# Changing an antibody Fv against the THUMP domain

The target is the THUMP domain of human THUMP domain-containing protein 1.

Target sequence: DMYKTKKKKTRVILRMLPISGTCKAFLEDMKKYAETFLEPWFKAPNKGTFQIVYKSRNNSHVNREEVIRELAGIVCTLNSENKVDLTNPQYTVVVEIIKAVCCLSVVK

Starting Fv, numbered sequentially along each chain: VH: QVQLVQSGAEVKKPGASVKVSCKASGYTLTDDIINWMRQAPGQGLEWMGWISVKSGETTYADKFQGRVTFTLDTSISTAYMELSRLRSDDTAVYYCARGKSGSGLHVFDKWGQGTLVTVSS VL: DVVMTQSPLSLPVTLGQPASISCRSSQSDLDNNYDLVVHWYLQKPGQSPQLLIYLDDLRIWGVPDRFSGSGSGTDFTLKISRVEAEDVGVYYCMQSGHSPSTFGQGTKLEIK

The two are predicted to dock like this:
């Protein structure tokens, strides 16, 4: 039950998210989904160093910094021993927004 | 280890130019945004601008527009900052620092060791 | 440009005592409720700056737990619960939510 593609070390989950919502509505949907999705890598007793990478296409409804902050917050809430490492992270959490779709994945 | 290694200290006369190098070591410079800051003696940090390694795009702080140029030589993982028409108030330590373009943030996780440029009037 | 104002500019502290550094932005940024995010750097004597706190309150790997960040809106704070000799240096806040990124003027922490 791993949400992972073997191609290019990327795990990709396609999920339809409302694009007509405010930044808050989008973030709430993403947070709910991410809390469960990220558990295999980050929920105690698992831990690691991580970074968040944000990619989007013509989406002005969502603040990039806010998405990164909220996702990083979720990772740290899953286990307070998870640490941000922008230099040599063990995991990269990729969030990509293409039109009405938000893809979350974890790459090692 | 991941490092940014800068060229050595320079002494210049007013009106001259200086070119400071910033070489990535321990990794290949591919997706980073290289930022340049300076710090005059006893003063705080001042952002000068950035260059995207991936696209070659540059942004210069208004104060330096027209006097500063950022360039890259990706074959040797090196970024350069050239500041022209130097004045005595350009005396400072100049730093390069990297930011990851994929994060969408201009946060600087690695800094070069700094290059002292002294402009004697 | 967003002006970041740090307080105090000089912070002498007794070893083992807490320290608190404030950083305030010139804009509540933004009329559209954009997040203004703040990062904290420490420049130890004779060294280049190093990142301590990312996105207001997240410690970078390797940063001791005695460092904590907080804040929202225009007011941000870095706290050190018990100052150690190795904490001496100049602390800078930097905002990155509004181009261009801007630094506070620095807070020099020293042991008295």
């Amino acid at each position: 039950d791993m949400y992972k593609t073997k191609k290019k070390k990327t795990r990709v989950i396609l999920r339809m998210l409302p694009i007509s919502g405010t930044c808050k509505a989008f973030l709430e949907d993403m947070k709910k989904y991410a809390e469960t999705f990220l558990e295999p890598w980050f929920k105690a007793p698992n831990k690691g160093t991580f970074q968040i990478v944000y990619k989007s296409r013509n989406n002005s409804h969502v603040n990039r910094e806010e998405v990164i902050r909220e996702l990083a917050g979720i990772v740290c809430t899953l286990n307070s021993e998870n640490k941000v490492d922008l230099t040599n992270p063990q995991y990269t959490v990729v969030v990509e927004i293409i039109k009405a779709v938000c893809c979350l994945s974890v790459v090692k | 280890q991941v490092q940014l290694v800068q060229s050595g200290a320079e002494v210049k006369k007013p009106g001259a130019s200086v070119k400071v190098s910033c070489k990535a070591s321990g990794y290949t410079l591919t997706d980073d945004i290289i930022n340049w800051m300076r710090q005059a003696p006893g003063q705080g940090l001042e952002w000068m601008g950035w260059i995207s390694v991936k696209s070659g795009e540059t942004t210069y702080a208004d104060k330096f527009q027209g006097r500063v140029t950022f360039t890259l030589d990706t074959s040797i993982s090196t970024a350069y900052m050239e500041l022209s028409r130097l004045r005595s108030d350009d005396t400072a330590v100049y730093y390069c620092a990297r930011g990851k373009s994929g994060s969408g943030l201009h946060v600087f996780d690695k800094w070069g060791q700094g290059t002292l440029v002294t402009v004697s009037s | 440009d967003v002006v970041m104002t740090q307080s105090p500019l000089s912070l002498p502290v007794t070893l083992g005592q807490p320290a608190s550094i404030s950083c305030r932005s010139s804009q509540s940024d933004l009329d559209n409720n954009y997040d203004l995010v703040v990062h904290w750097y420490l420049q130890k004597p004779g060294q280049s700056p190093q990142l301590l706190i990312y996105l207001d309150d997240l410690r970078i790997w390797g940063v001791p737990d005695r460092f904590s960040g907080s804040g929202s809106g225009t007011d941000f704070t870095l706290k050190i619960s018990r100052v150690e000799a190795e904490d001496v240096g100049v602390y800078y806040c930097m905002q990155s939510g509004h181009s261009p990124s801007t630094f506070g003027q620095g807070t020099k922490l020293e042991i008295k």

Every structure and effect described here is predicted, and none comes from measurement.

## Trial 1: heavy-chain G102L+L105R

In the starting design, our first template, heavy-chain G102 forms a backbone hydrogen bond with target Y54, and heavy-chain L105 rests against target E65 and I68.

The pair is predicted to be harmless, but brings no gain and is not kept. L102 preserves the bond, touches target V53 and bonds to R64. R105 trades its packing for a backbone hydrogen bond to target E65. The Y54 bond probably survives because it needs no particular side chain.

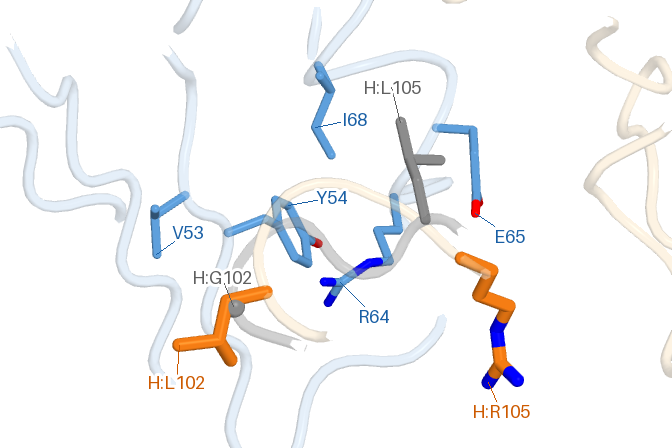
Heavy-chain G102L+L105R beside target V53, Y54, R64, E65 and I68, with old side chains gray, new ones orange and target residues blue. Dashes in these pictures mark polar contacts in a single prediction; the discussion ignores those that don't recur across predictions.

## Trial 2: heavy-chain S52D+H106Y and light-chain L58F

Heavy-chain S52 and H106 have no lasting target contact. Light-chain L58 lies against target A72 and V84.

The combination is predicted to be slightly helpful and becomes the template. F58 covers target A72, G73 and C76, while heavy-chain Y106 grazes target E65 and heavy-chain D52 stays unengaged. Small helix residues leave room for a flat ring, so F58 is a plausible contributor, though it is not tested alone.

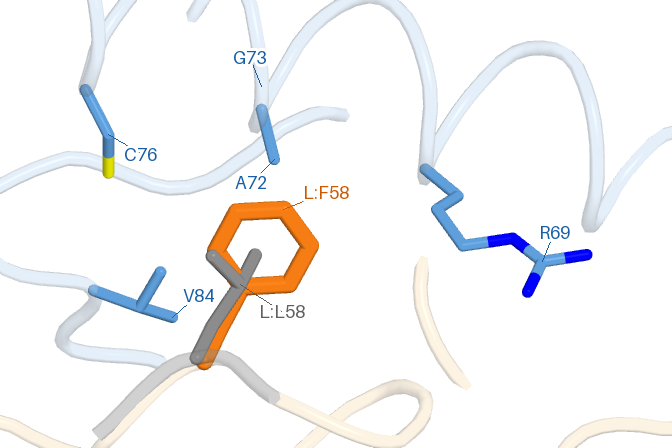
Light-chain L58F beside target R69, A72, G73, C76 and V84.

## Trial 3: heavy-chain K100H+L105Y

In this template, heavy-chain K100 brushes target Q51 and L86, and heavy-chain L105 just reaches target R64.

These changes are predicted to be harmless, and the template stays. H100 hydrogen-bonds to target Q51 and packs against Q51 and L86, while heavy-chain Y105 finds no stable partner. Heavy-chain D109 and K110 lose contacts with target T87, which may cancel the gains.

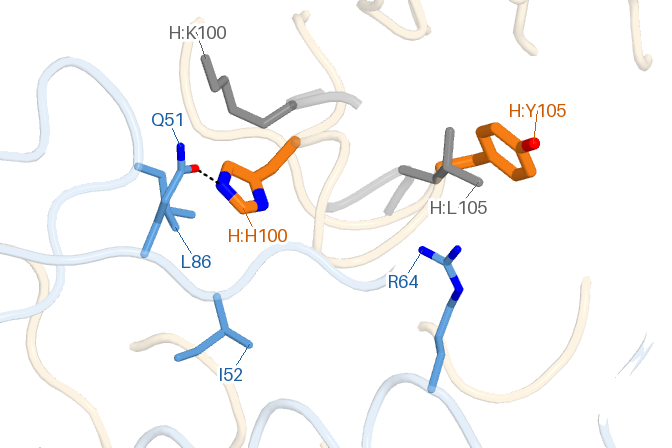
Heavy-chain K100H+L105Y with target Q51, I52, R64 and L86.

## Trial 4: heavy-chain G102E+L105G and light-chain F58N

Heavy-chain G102 bonds to target Y54, heavy-chain L105 skims target R64, and light-chain F58 covers target A72, G73 and C76.

This set is predicted to be very harmful and is dropped. The Fv can no longer be placed reliably, so new contacts cannot be read. Possible causes are a polar side chain on a nonpolar patch, a new charge in CDR-H3, or extra loop flexibility from glycine.

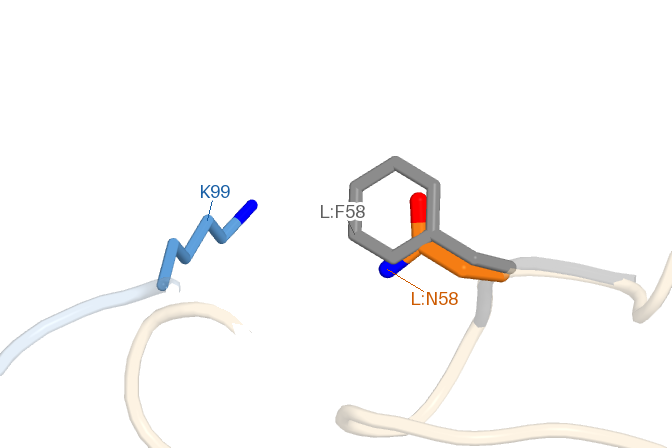
Light-chain F58N near target K99, with the template overlaid on the variant's pose.

## Trial 5: heavy-chain S103L and light-chain V37I+F58L

Heavy-chain S103 touches target V53. Light-chain V37 meets target E65, and light-chain F58 sits farther along the same helix.

Together the changes are predicted to be very harmful, leaving no trustworthy placement, and are discarded. F58L merely restores the starting residue, so suspicion falls more on S103L or V37I.

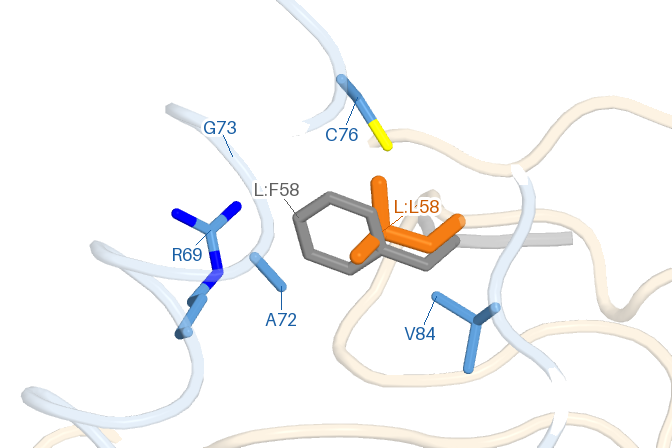
Light-chain F58L with target R69, A72, G73, C76 and V84.

## Trial 6: heavy-chain G102L+S103A and light-chain V37I

Heavy-chain G102 and S103 meet a target strand at Y54 and V53, respectively, while light-chain V37 contacts target E65.

The effect is predicted to be very harmful, and the template is retained. How this variant sits on the target is uncertain. Since G102L is tolerated in trial 1, the likelier causes are those shared with trial 5: replacing S103 or introducing I37.

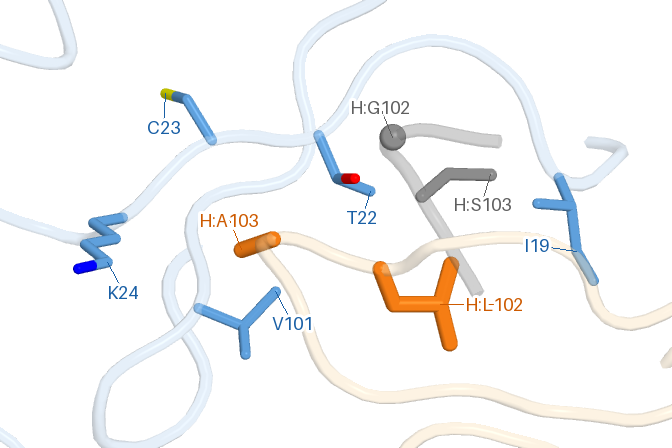
Heavy-chain G102L+S103A near target I19, T22, C23, K24 and V101, with the template overlaid on the variant's pose.

## Trial 7: heavy-chain G104A and light-chain V37I

Heavy-chain G104 makes glancing contact with target R64, and light-chain V37 leans on target E65.

This pair is predicted to be harmless but is not adopted. I37 keeps the contact with target E65, and heavy-chain A104 grazes target I68. Isoleucine evidently can fit, which points toward replacement of heavy-chain S103 as the problem in trials 5 and 6.

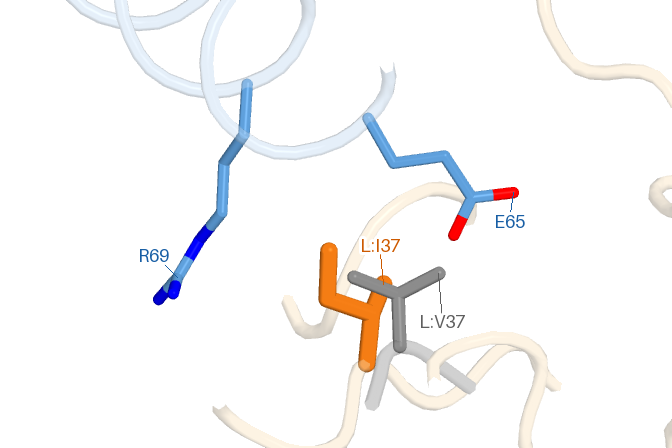
Light-chain V37I beside target E65 and R69.

## Trial 8: heavy-chain S103L and light-chain F58I

Heavy-chain S103 lies against target V53, and light-chain F58 against target A72, G73 and C76.

The changes are predicted to be very harmful and are left behind. No dependable complex emerges. Losing the ring may contribute, but replacement of S103 is again the common feature. Variants with alanine and leucine both fare badly, suggesting that serine's hydroxyl or its influence on loop shape matters beyond size.

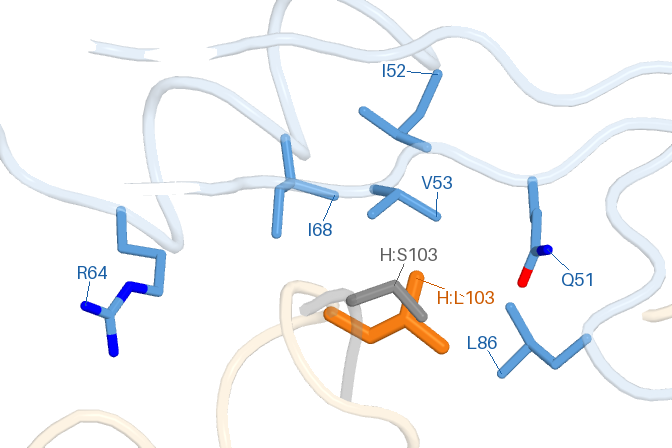
Heavy-chain S103L among target Q51, I52, V53, R64, I68 and L86.

## Trial 9: heavy-chain I33Y and light-chain Y34H

Heavy-chain I33, in CDR-H1, has no persistent target contact. Light-chain Y34, in CDR-L1, only brushes target N63.

The pair is predicted to be very helpful and gives the new template. H34 packs against target N63 and hydrogen-bonds to it, perhaps because the smaller ring places a nitrogen within reach of the amide. Heavy-chain S103 gains hydrogen bonds to target Q51 and the I52 backbone, and heavy-chain K100 to the target L86 backbone. Heavy-chain Y33 remains unengaged but could act indirectly, so neither change earns sole credit.

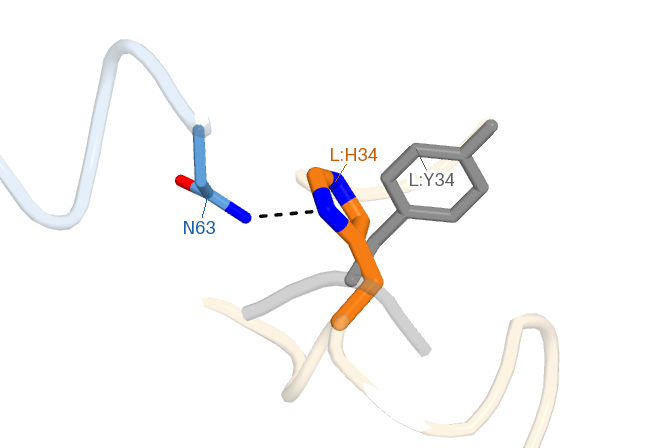
Light-chain Y34H beside target N63.

## Trial 10: heavy-chain G104A and light-chain S96G

Heavy-chain G104 now has no regular target partner, and light-chain S96, in CDR-L3, lightly touches target E65.

These changes are predicted to be helpful, and both enter the template. A104 packs against target E65, which light-chain G96 still grazes. Heavy-chain S103 and L105 gain backbone hydrogen bonds to target R64 and E65, respectively, while S103 gives up those to target Q51 and I52. Because G104A brings no gain in trial 7, its value may depend on context, such as room freed by G96.

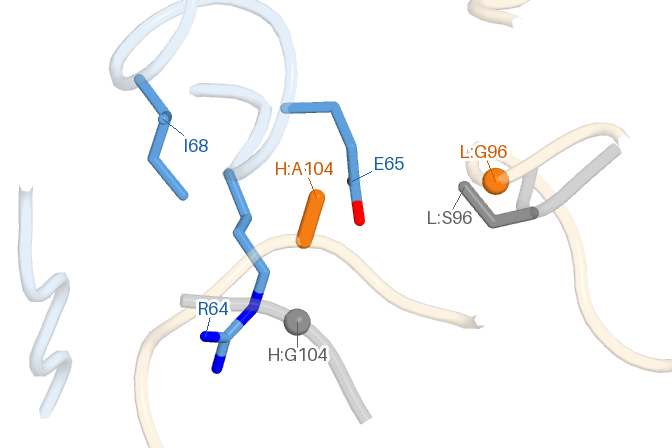
Heavy-chain G104A and light-chain S96G with target R64, E65 and I68.

## Trial 11: heavy-chain K54D and light-chain S99E

Neither heavy-chain K54 nor light-chain S99 consistently touches the target.

Making both acidic is predicted to be harmless, and the template stands. The new side chains also lack target contacts, which probably explains the tolerance, although some contacts shift elsewhere.

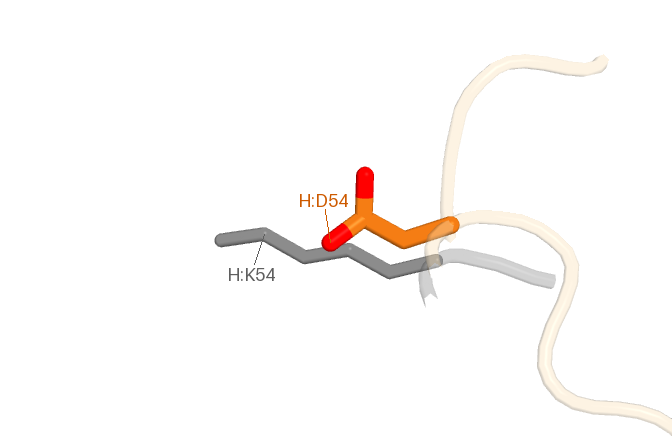
Heavy-chain K54D, with no target residue near enough to show.

## Trial 12: heavy-chain S103L and light-chain R59W

Heavy-chain S103 has a backbone hydrogen bond to target R64. Light-chain R59 sits near target K83, another positive charge.

The combination is predicted to be very harmful and is rejected. L103 keeps its bond and reaches target L86, while light-chain W59 pairs backbones with target V84. However, heavy-chain V2 loses its packing against target T87, as do light-chain I60 and W61 against target L86 and K83. The added bulk may displace these neighbors. Earlier trials make S103L suspect without clearing R59W.

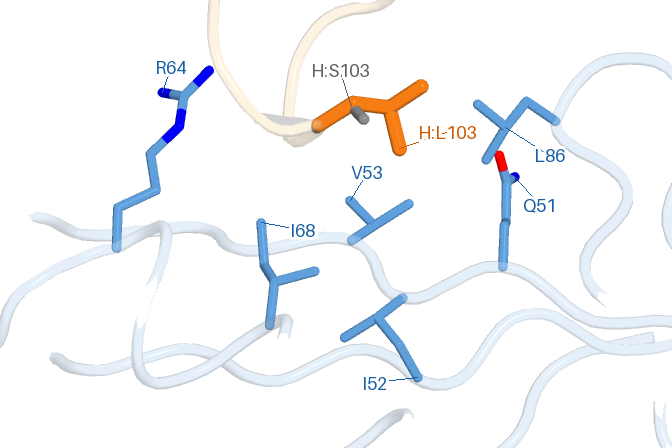
Heavy-chain S103L with target Q51, I52, V53, R64, I68 and L86.

## Trial 13: heavy-chain A104Q+K110L and light-chain H34N

Heavy-chain A104 rests on target E65, heavy-chain K110 skims target T87, and light-chain H34 hydrogen-bonds to target N63.

This set is predicted to be harmful and is not kept. N34 touches target N63 without the bond, heavy-chain Q104 still meets target E65, and heavy-chain L110 loses contact. The backbone bonds from heavy-chain S103 and L105 also disappear. Asparagine may be too short for the N63 bond, and glutamine may crowd CDR-H3.

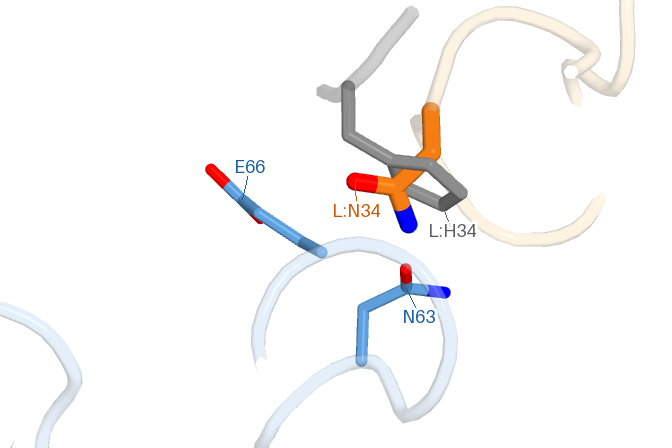
Light-chain H34N beside target N63 and E66.

## Trial 14: heavy-chain K110S and light-chain L55W

Heavy-chain K110 just reaches target T87, while light-chain L55 nestles against target I68 and R69.

The pair is predicted to be very harmful, so the template remains. The variant has no reliable docking position. Tryptophan is plausibly too large for the space against the helix, though K110S may contribute.

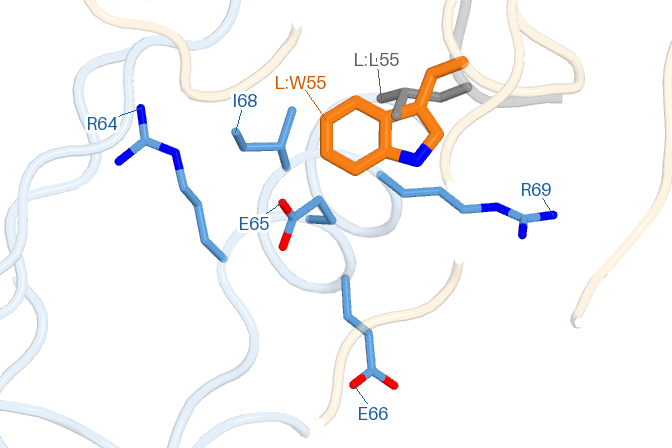
Light-chain L55W with target R64, E65, E66, I68 and R69.

## Trial 15: heavy-chain L29F+S55D and light-chain R59Q

Heavy-chain L29 and S55 lack stable target contacts, and light-chain R59 faces the like charge of target K83.

These changes are predicted to be harmless and are not carried forward. Q59 hydrogen-bonds to target K83, while heavy-chain F29 and D55 stay unengaged. Heavy-chain A104 and L105 lose contacts with target E65, possibly offsetting the relief of charge repulsion.

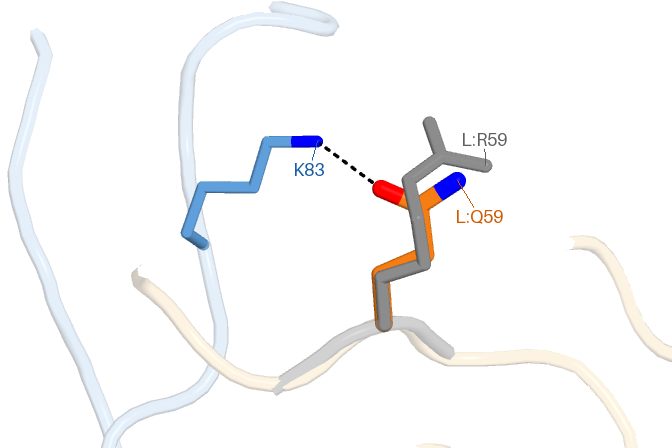
Light-chain R59Q beside target K83.

## The resulting design

The best design is the template from trial 10, predicted to be far better than the start. It carries heavy-chain I33Y+S52D+G104A+H106Y and light-chain Y34H+L58F+S96G.

Final sequence: VH: QVQLVQSGAEVKKPGASVKVSCKASGYTLTDDYINWMRQAPGQGLEWMGWIDVKSGETTYADKFQGRVTFTLDTSISTAYMELSRLRSDDTAVYYCARGKSGSALYVFDKWGQGTLVTVSS VL: DVVMTQSPLSLPVTLGQPASISCRSSQSDLDNNHDLVVHWYLQKPGQSPQLLIYLDDFRIWGVPDRFSGSGSGTDFTLKISRVEAEDVGVYYCMQGGHSPSTFGQGTKLEIK

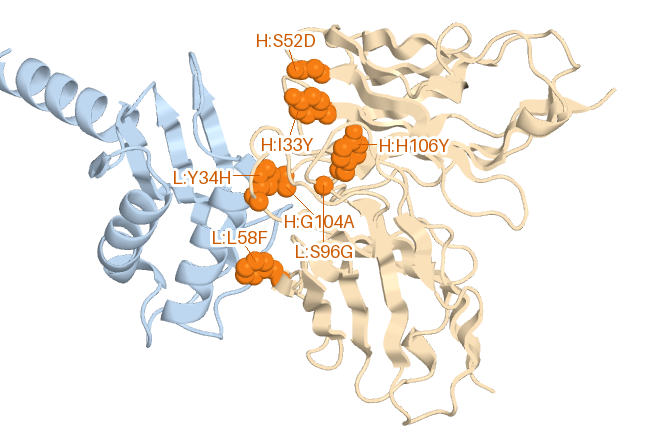
The whole final complex, with the target pale blue, the binder pale orange and side chains that differ from the start as orange spheres.

## What this target wants from a binder

Along the target helix, the predictions favor an aromatic ring at light-chain 58 over target A72, G73 and C76, and medium-sized nonpolar side chains at light-chain 37 and 55. Light-chain D56 supplies a salt bridge to target R69, and histidine at light-chain 34 suits target N63.

In CDR-H3, they favor backbone hydrogen bonds to target Y54, R64 and E65, with serine at heavy-chain 103 and alanine at 104, accompanied by light-chain G96. Light-chain Y54, I60 and W61 provide aromatic and nonpolar cover around target V84 and L86. Heavy-chain K100 and D109 add polar bonds to target Q51 and T87.

The predictions argue against replacing heavy-chain S103, placing a bulky ring at light-chain 55, or giving up the bond to target N63. Since every trial combines changes, these preferences remain inferences, and each new contact should be weighed against those it displaces.